# Reading substitutions in a minibinder for a ubiquitin-like domain

The target is a ubiquitin-like domain-containing protein from Endopterygota, and the sequence used may be only one domain of it.

Target sequence: MIITLKNLQQQTFTIEIDPSKTVKDLKDKIEAQEKYPALHQKLIYAGKILVDDDPLTQYNIDEKKFIVVMVSKPKVAETSTSNTDDAAKERTRYF

The site spans strands and their adjoining loops. Hydrophobic target residues L8, I44, F66, V68 and M70 lie alongside polar K6, Q10 and K42 and the loop at A46 and G47. The binder, a 64-residue minibinder, meets them with its first and third helices.

Starting binder: SDDEDAEEMIEIMKQLIEVVKNEPELEELVREVERRLRRARSSREIRRIYQEFVERLLEWLLRQ

The predicted pose of the binder on its target:
Amino acid sequence: MIITLKNLQQQTFTIEIDPSKTVKDLKDKIEAQEKYPALHQKLIYAGKILVDDDPLTQYNIDEKKFIVVMVSKPKVAETSTSNTDDAAKERTRYF
Amino acid sequence: SDDEDAEEMIEIMKQLIEVVKNEPELEELVREVERRLRRARSSREIRRIYQEFVERLLEWLLRQ
């Protein structure tokens, strides 16, 4: 099946996946394609956060609709060198 | 178009509100967003509500 996803910046992309696969498998495909770390993804459909171990068929995903993807930033930001003001290089936030 | 973008923003906001409606820390934010959406009359107003809601929601998520 072809799943349409939108991030919070309204950017759209698609993932082709077998619907017998799990939500975790979908997150791994998103990471491979869009480089969003799978562990930091939250996928939302029909008002629910999709759970990693559930098969995609459980959510009755309509190919004419979209899944919202949110990506949180890692808890530990990449540090800059400590001897300077940190304004020039800072942790990256994903959304 | 701007109207299609606004409809999509509304749909996204509705999905996010359902996800967080039981979070006590976000109760006031959700009520304010819902109130502003009822009053909004333009795509520009919808976009402003959306951007502010998303910013606050992501700040909350980073602290969890």

All structures and binding effects described here are computed, not measured. Each candidate is made from and compared with the current lead, initially the starting binder. Substitutions are always in the binder.

## I12L

Problem: Binder I12, in helix 1, packs against target F66 and V68. Is I12L predicted to be tolerated without loss of affinity?

Solution: No, predicted affinity falls sharply, and the lead stands. Leucine reaches the same residues, but binder E8 stops packing on target K6. Isoleucine branches closer to the backbone, and that shape may fit better here.

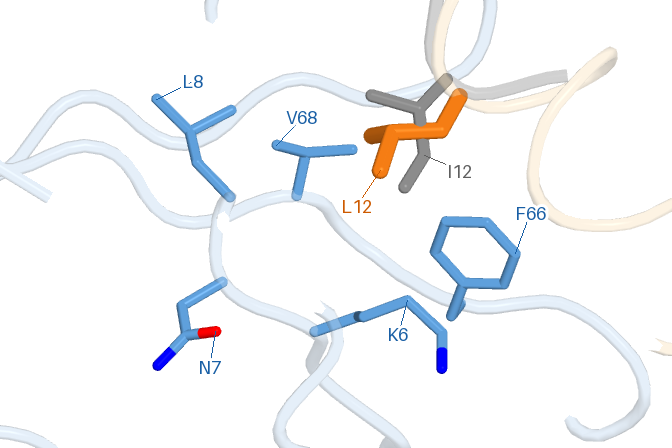
I12L near target K6, L8, F66 and V68, with the old side chain gray, the new one orange and target residues blue. In every panel, a dashed line is a polar contact in that particular model; the text counts only contacts that most of the models share.

## E8W

Problem: In helix 1, binder E8 packs on target K6 and F66, forms a salt bridge with K6 and hydrogen-bonds to Q10. Is predicted binding gained or reduced with E8W?

Solution: Greatly reduced. Tryptophan rests on target K6, T12 and F66 but makes neither polar link. Binder R47 gains a hydrogen bond to target Q10 while binder D5 loses its own. Added bulk apparently cannot replace the charge pairing.

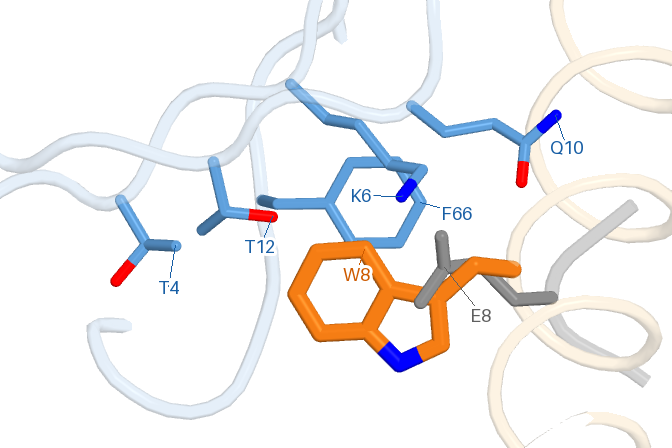
E8W beside target K6, Q10, T12 and F66.

## I12L and E18T

Problem: Binder I12 touches target F66 and V68, and binder E18, further along helix 1, touches target G47. Briefly: what do I12L and E18T do to predicted binding?

Solution: They impair it. Both positions keep their partners, but binder Q15 loses its hydrogen bond to the target G47 backbone. The setback is milder than with I12L alone, which the contacts do not explain.

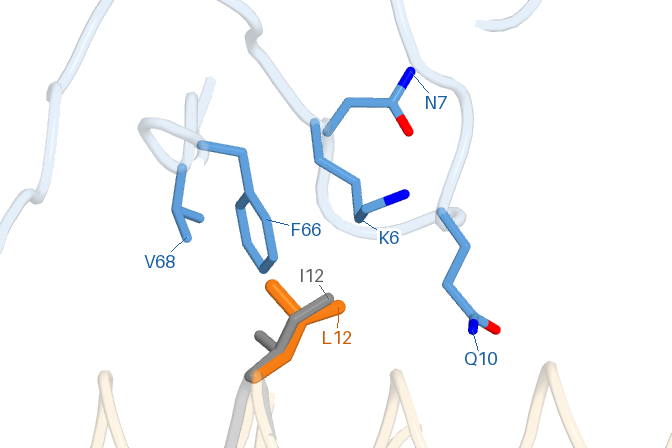
I12L near target K6, Q10, F66 and V68, with the old binder laid onto the new pose.

## D5L and E18D

Problem: In helix 1, binder D5 makes a backbone hydrogen bond with target Q10, and binder E18 lies against target G47. Does predicted affinity survive D5L with E18D?

Solution: No, the predicted loss is large, and the model cannot place the binder reliably. A greasy residue near polar Q10 or a shorter reach toward G47 could be responsible.

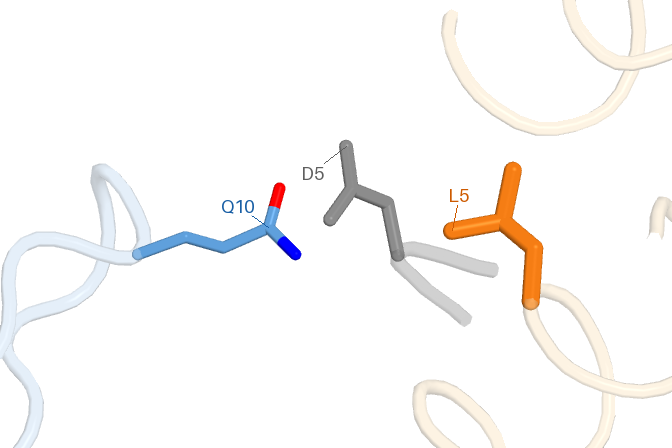
D5L and target Q10, with the variant laid onto the earlier design's pose.

## M9F

Problem: Binder M9, in helix 1, rests on target Q10. Does M9F raise or lower predicted binding?

Solution: It lowers it steeply, and no dependable binding arrangement emerges. A rigid ring may be too bulky for a place that flexible methionine can occupy.

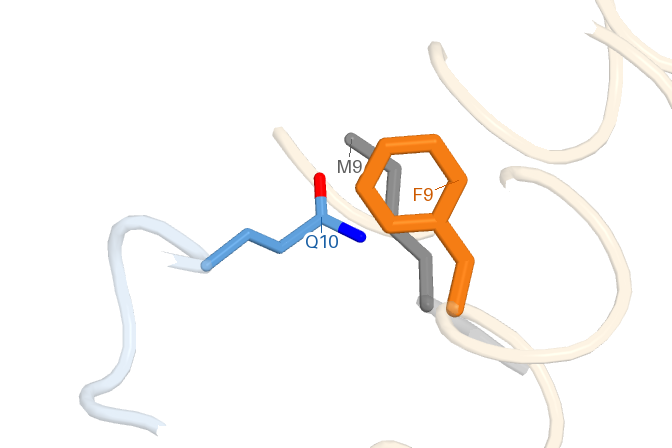
M9F beside target Q10.

## Q15L and L61Y

Problem: Binder Q15, in helix 1, packs on target A46 and hydrogen-bonds to the A46 and G47 backbone. Binder L61, in helix 3, packs on target K42 and M70. In short, how do Q15L and L61Y affect modelled binding?

Solution: They weaken it in the model. Leucine keeps only the A46 packing. Tyrosine retains target K42 and M70, adds S72 and hydrogen-bonds to the H40 backbone. Losing glutamine's bonds may outweigh those gains, though neither substitution is tested alone.

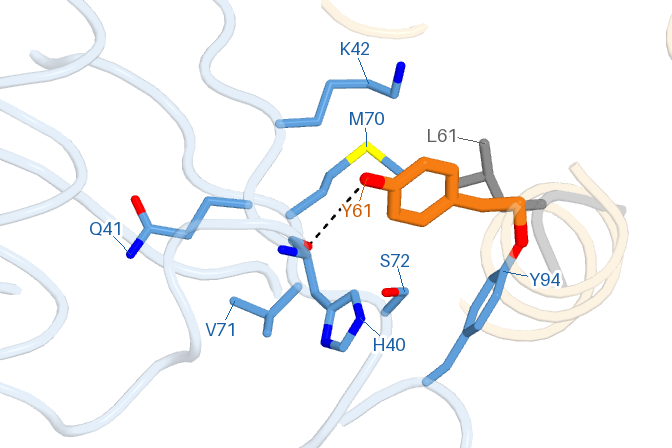
L61Y among target H40, K42, M70 and S72.

## L16F

Problem: Binder L16, in helix 1, contacts target M70. Is L16F tolerated without loss of predicted affinity?

Solution: No, predicted affinity drops, although phenylalanine touches target L8, I44, V68 and M70. The ring suits this hydrophobic patch chemically but may crowd it.

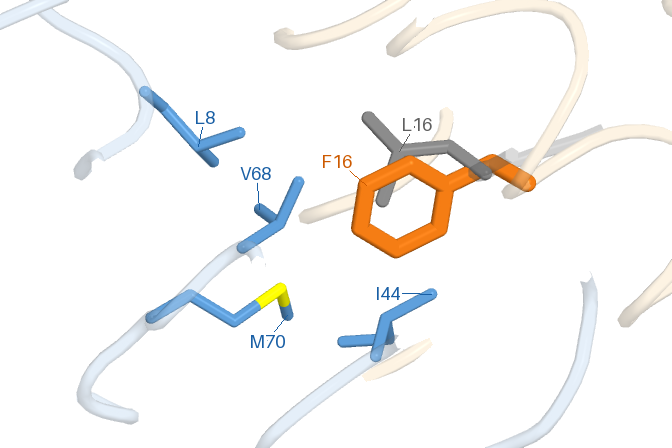
L16F facing target L8, I44, V68 and M70.

## R47Y and Y50W

Problem: In helix 3, binder R47 has no lasting target contact, while binder Y50 packs on target L8 and hydrogen-bonds to its backbone. Is predicted binding gained or reduced with R47Y and Y50W?

Solution: Much reduced, with the binder's placement now uncertain. Removing tyrosine's hydroxyl at position 50 is a plausible cause, but this pair cannot separate the effects.

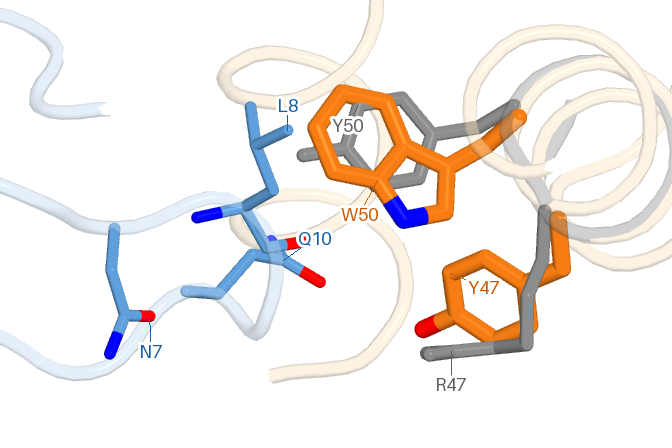
Y50W and R47Y near target N7, L8 and Q10, with the variant laid onto the earlier design's pose.

## Y50W

Problem: Binder Y50 holds target L8 through both packing and a hydrogen bond. Briefly: Y50W alone and predicted binding?

Solution: It impairs it. Tryptophan still packs on target L8, but the bond is gone, suggesting that the hydroxyl matters. The previous pair fares worse, so R47Y probably adds a cost there.

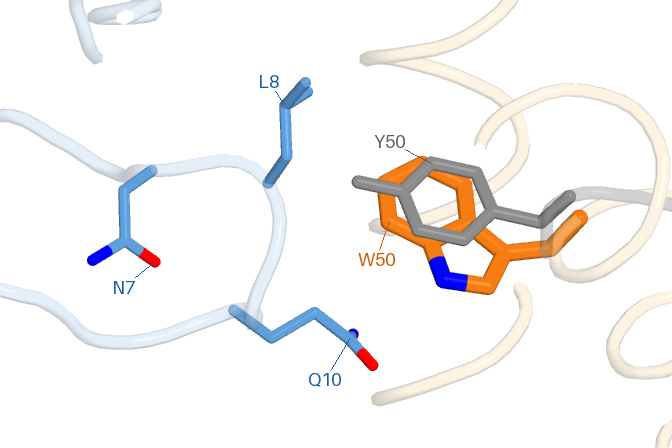
Y50W beside target N7, L8 and Q10.

## V20L

Problem: Binder V20, in helix 1, makes no consistent contact with the target. Is V20L accommodated without loss of predicted affinity?

Solution: Yes, predicted affinity even improves, and this candidate becomes the current lead. Leucine has no consistent target contact either, but binder L16 gains target I44 while binder L61 leaves target M70. The larger side chain may act indirectly by adjusting how the helices sit.

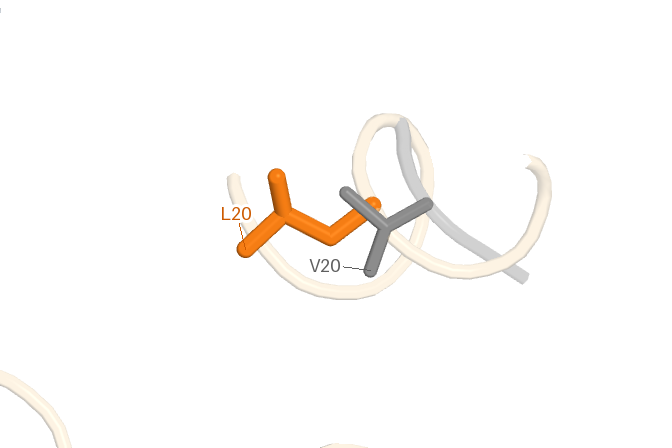
V20L, with no target residue close enough to be drawn.

## E11R

Problem: Binder E11, in helix 1, packs against target F66. Does predicted binding rise or fall with E11R?

Solution: It falls a long way. Arginine only grazes target F66. Binder L61 regains target M70, but binder Q15 loses its A46 packing and G47 hydrogen bond. Reversing the charge near the target's lysines may unsettle helix 1.

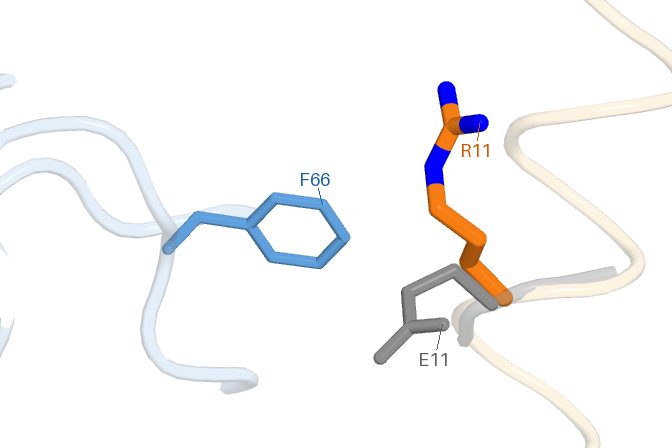
E11R beside target F66.

## E8D and Y50E

Problem: Binder E8 links to target K6, Q10 and F66, and binder Y50 to target L8. In brief, what is expected of binding with E8D and Y50E?

Solution: Severe weakening is predicted, with no trustworthy pose. Aspartate may be too short to reach K6, and glutamate offers hydrophobic L8 a charge instead of a ring. Either could be responsible.

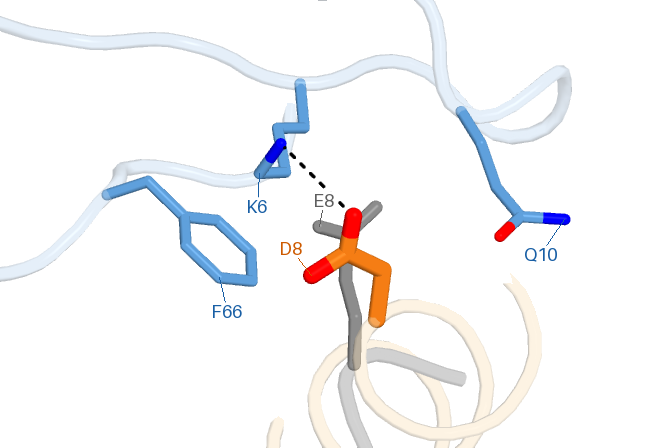
E8D near target K6, Q10 and F66.

## Y50F

Problem: Binder Y50 packs on target L8 and bonds to its backbone. Is Y50F, which removes only the hydroxyl, tolerated without loss of predicted affinity?

Solution: No, the predicted loss is large. Phenylalanine packs on target Q10 instead of L8, and binder L16 loses target I44. The hydrogen bond probably helps position the ring.

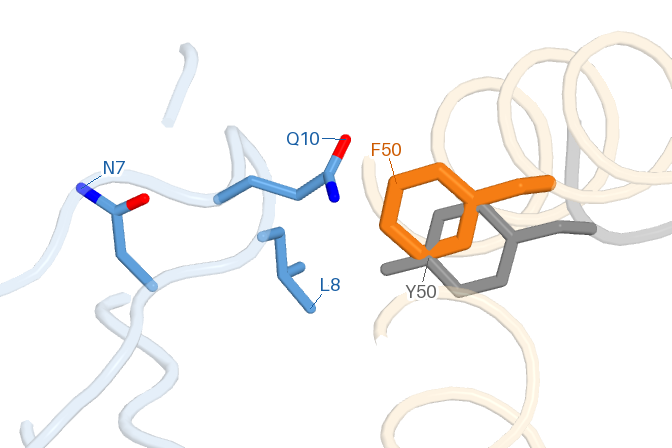
Y50F near target N7, L8 and Q10.

## L16F and R63W

Problem: Binder L16 now touches target I44 and M70, while binder R63, in helix 3, has no regular target partner. Is predicted binding gained or reduced with L16F and R63W?

Solution: Strongly reduced. Phenylalanine again covers target L8, I44, V68 and M70, and tryptophan finds no regular partner. Binder Q15 stops packing on target A46, and binder L61 trades target S72 for M70. Crowding at position 16 remains plausible, but R63W may contribute.

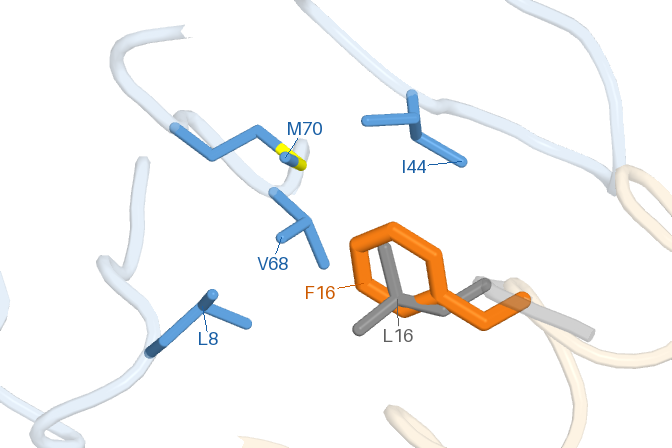
L16F against target L8, I44, V68 and M70.

## M9A

Problem: Binder M9 packs against target Q10. Briefly: M9A and predicted binding?

Solution: It improves it, and M9A joins V20L in the current lead. Alanine hardly reaches target Q10, but binder Y50 now packs there. Together with M9F, this suggests that a small residue leaves useful room.

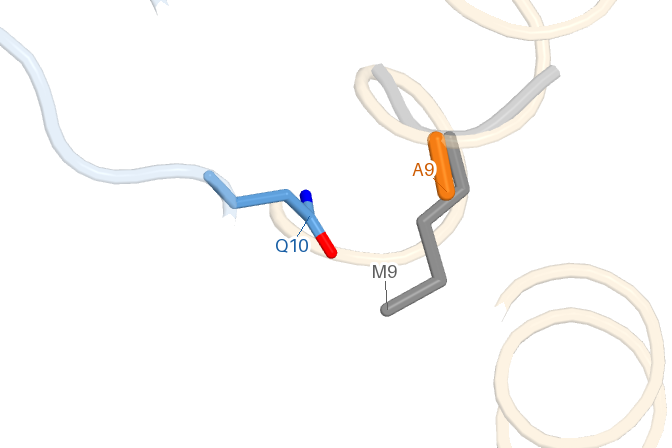
M9A beside target Q10.

## I12H

Problem: Binder I12 sits against target F66 and V68. Does predicted affinity hold up with I12H?

Solution: No, it is predicted to drop heavily. Histidine keeps both partners, adds target L8 and Q10, and hydrogen-bonds to the N7 backbone. However, binder D5 and E8 lose their bonds to Q10, and E8 stops packing on K6. As with leucine, a different shape seems to disturb the neighbors.

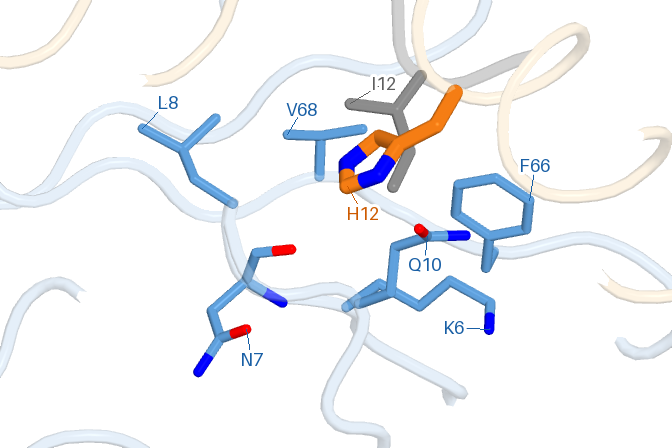
I12H among target N7, L8, Q10, F66 and V68.

## Y50F with A9 in place

Problem: Binder Y50 now packs on target L8 and Q10 and still bonds to the L8 backbone. Does Y50F add to or reduce predicted binding in this setting?

Solution: It reduces it. Phenylalanine keeps both packing partners but cannot make the bond, and binder L16 again loses target I44. This further implicates the hydroxyl.

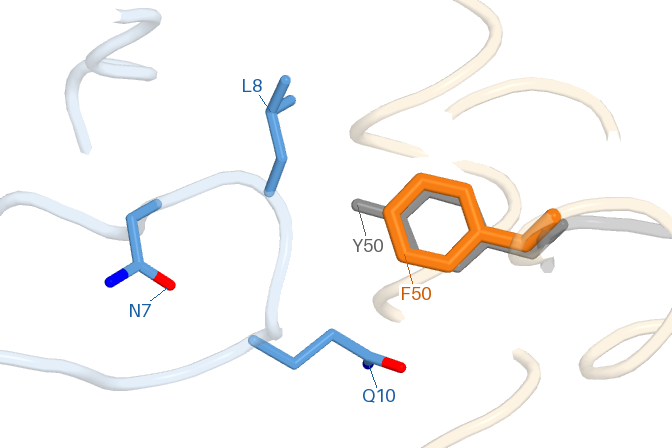
Y50F beside target N7, L8 and Q10.

## D5E

Problem: Binder D5 shares a backbone hydrogen bond with target Q10. In short, what does D5E do to predicted binding?

Solution: It has essentially no effect, so the lead keeps D5. Glutamate preserves both the bond and the charge, and the extra length seems unimportant.

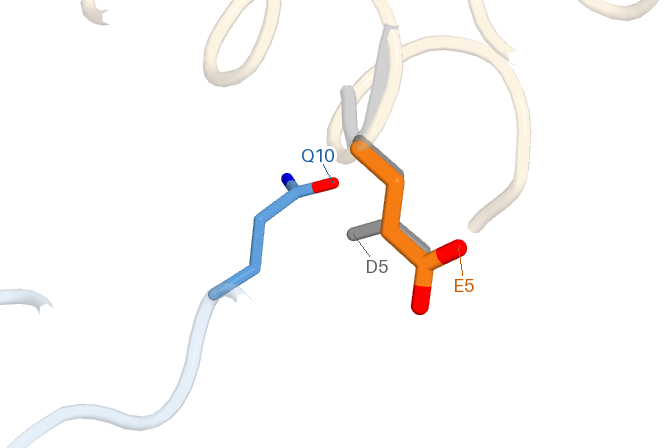
D5E near target Q10.

## V19A and L62A

Problem: Binder V19, in helix 1, packs on target I44, K48 and I49. Binder L62, in helix 3, only brushes target K73. Are V19A and L62A tolerated without loss of predicted affinity?

Solution: Yes, predicted affinity even improves, and both enter the lead. Binder A19 packs on target I44, G47 and K48 and forms a backbone-to-backbone hydrogen bond with G47, while A62 skims target K75. Binder L61 picks up target K42, and binder E8 leaves target F66. Alanine at 19 may let the helix approach the loop more closely, but neither substitution is isolated.

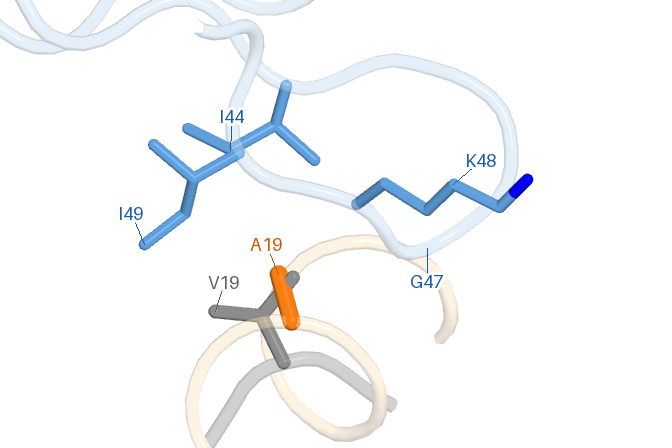
V19A against target I44, G47, K48 and I49.

## What this target wants from a binder

The best design overall carries M9A, V19A, V20L and L62A. It is predicted to bind far better than the start, with a confidently modelled interface.

Final binder: SDDEDAEEAIEIMKQLIEALKNEPELEELVREVERRLRRARSSREIRRIYQEFVERLLEWLARQ

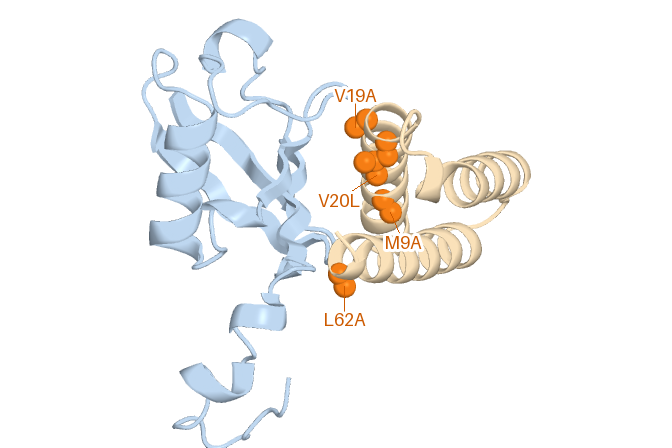
The final complex, with the target pale blue, the binder pale orange and side chains that differ from the start as orange spheres.

The predictions favor aliphatic side chains over the target's hydrophobic patch: binder I12 on F66 and V68, and binder L16 on I44 and M70. In the final model, binder L20 also reaches target M70, binder V54 meets target L8, and binder W60 and L61 pack on target K42.

Around this patch, they favor binder E8 pairing with target K6 and Q10, E11 against target F66, and Y50 bonding to the target L8 backbone. Q15 bonds to the target's A46 and G47 backbone, though it is never changed alone. Either acidic residue serves at binder position 5. Alanine is favored at 9 and, as a pair, at 19 and 62.

The models argue against aromatic bulk at binder positions 8, 9 and 16, leucine or histidine at 12, arginine at 11, and loss of the hydroxyl at 50. Here, touching more of the target often fares worse than a close fit that preserves the polar links.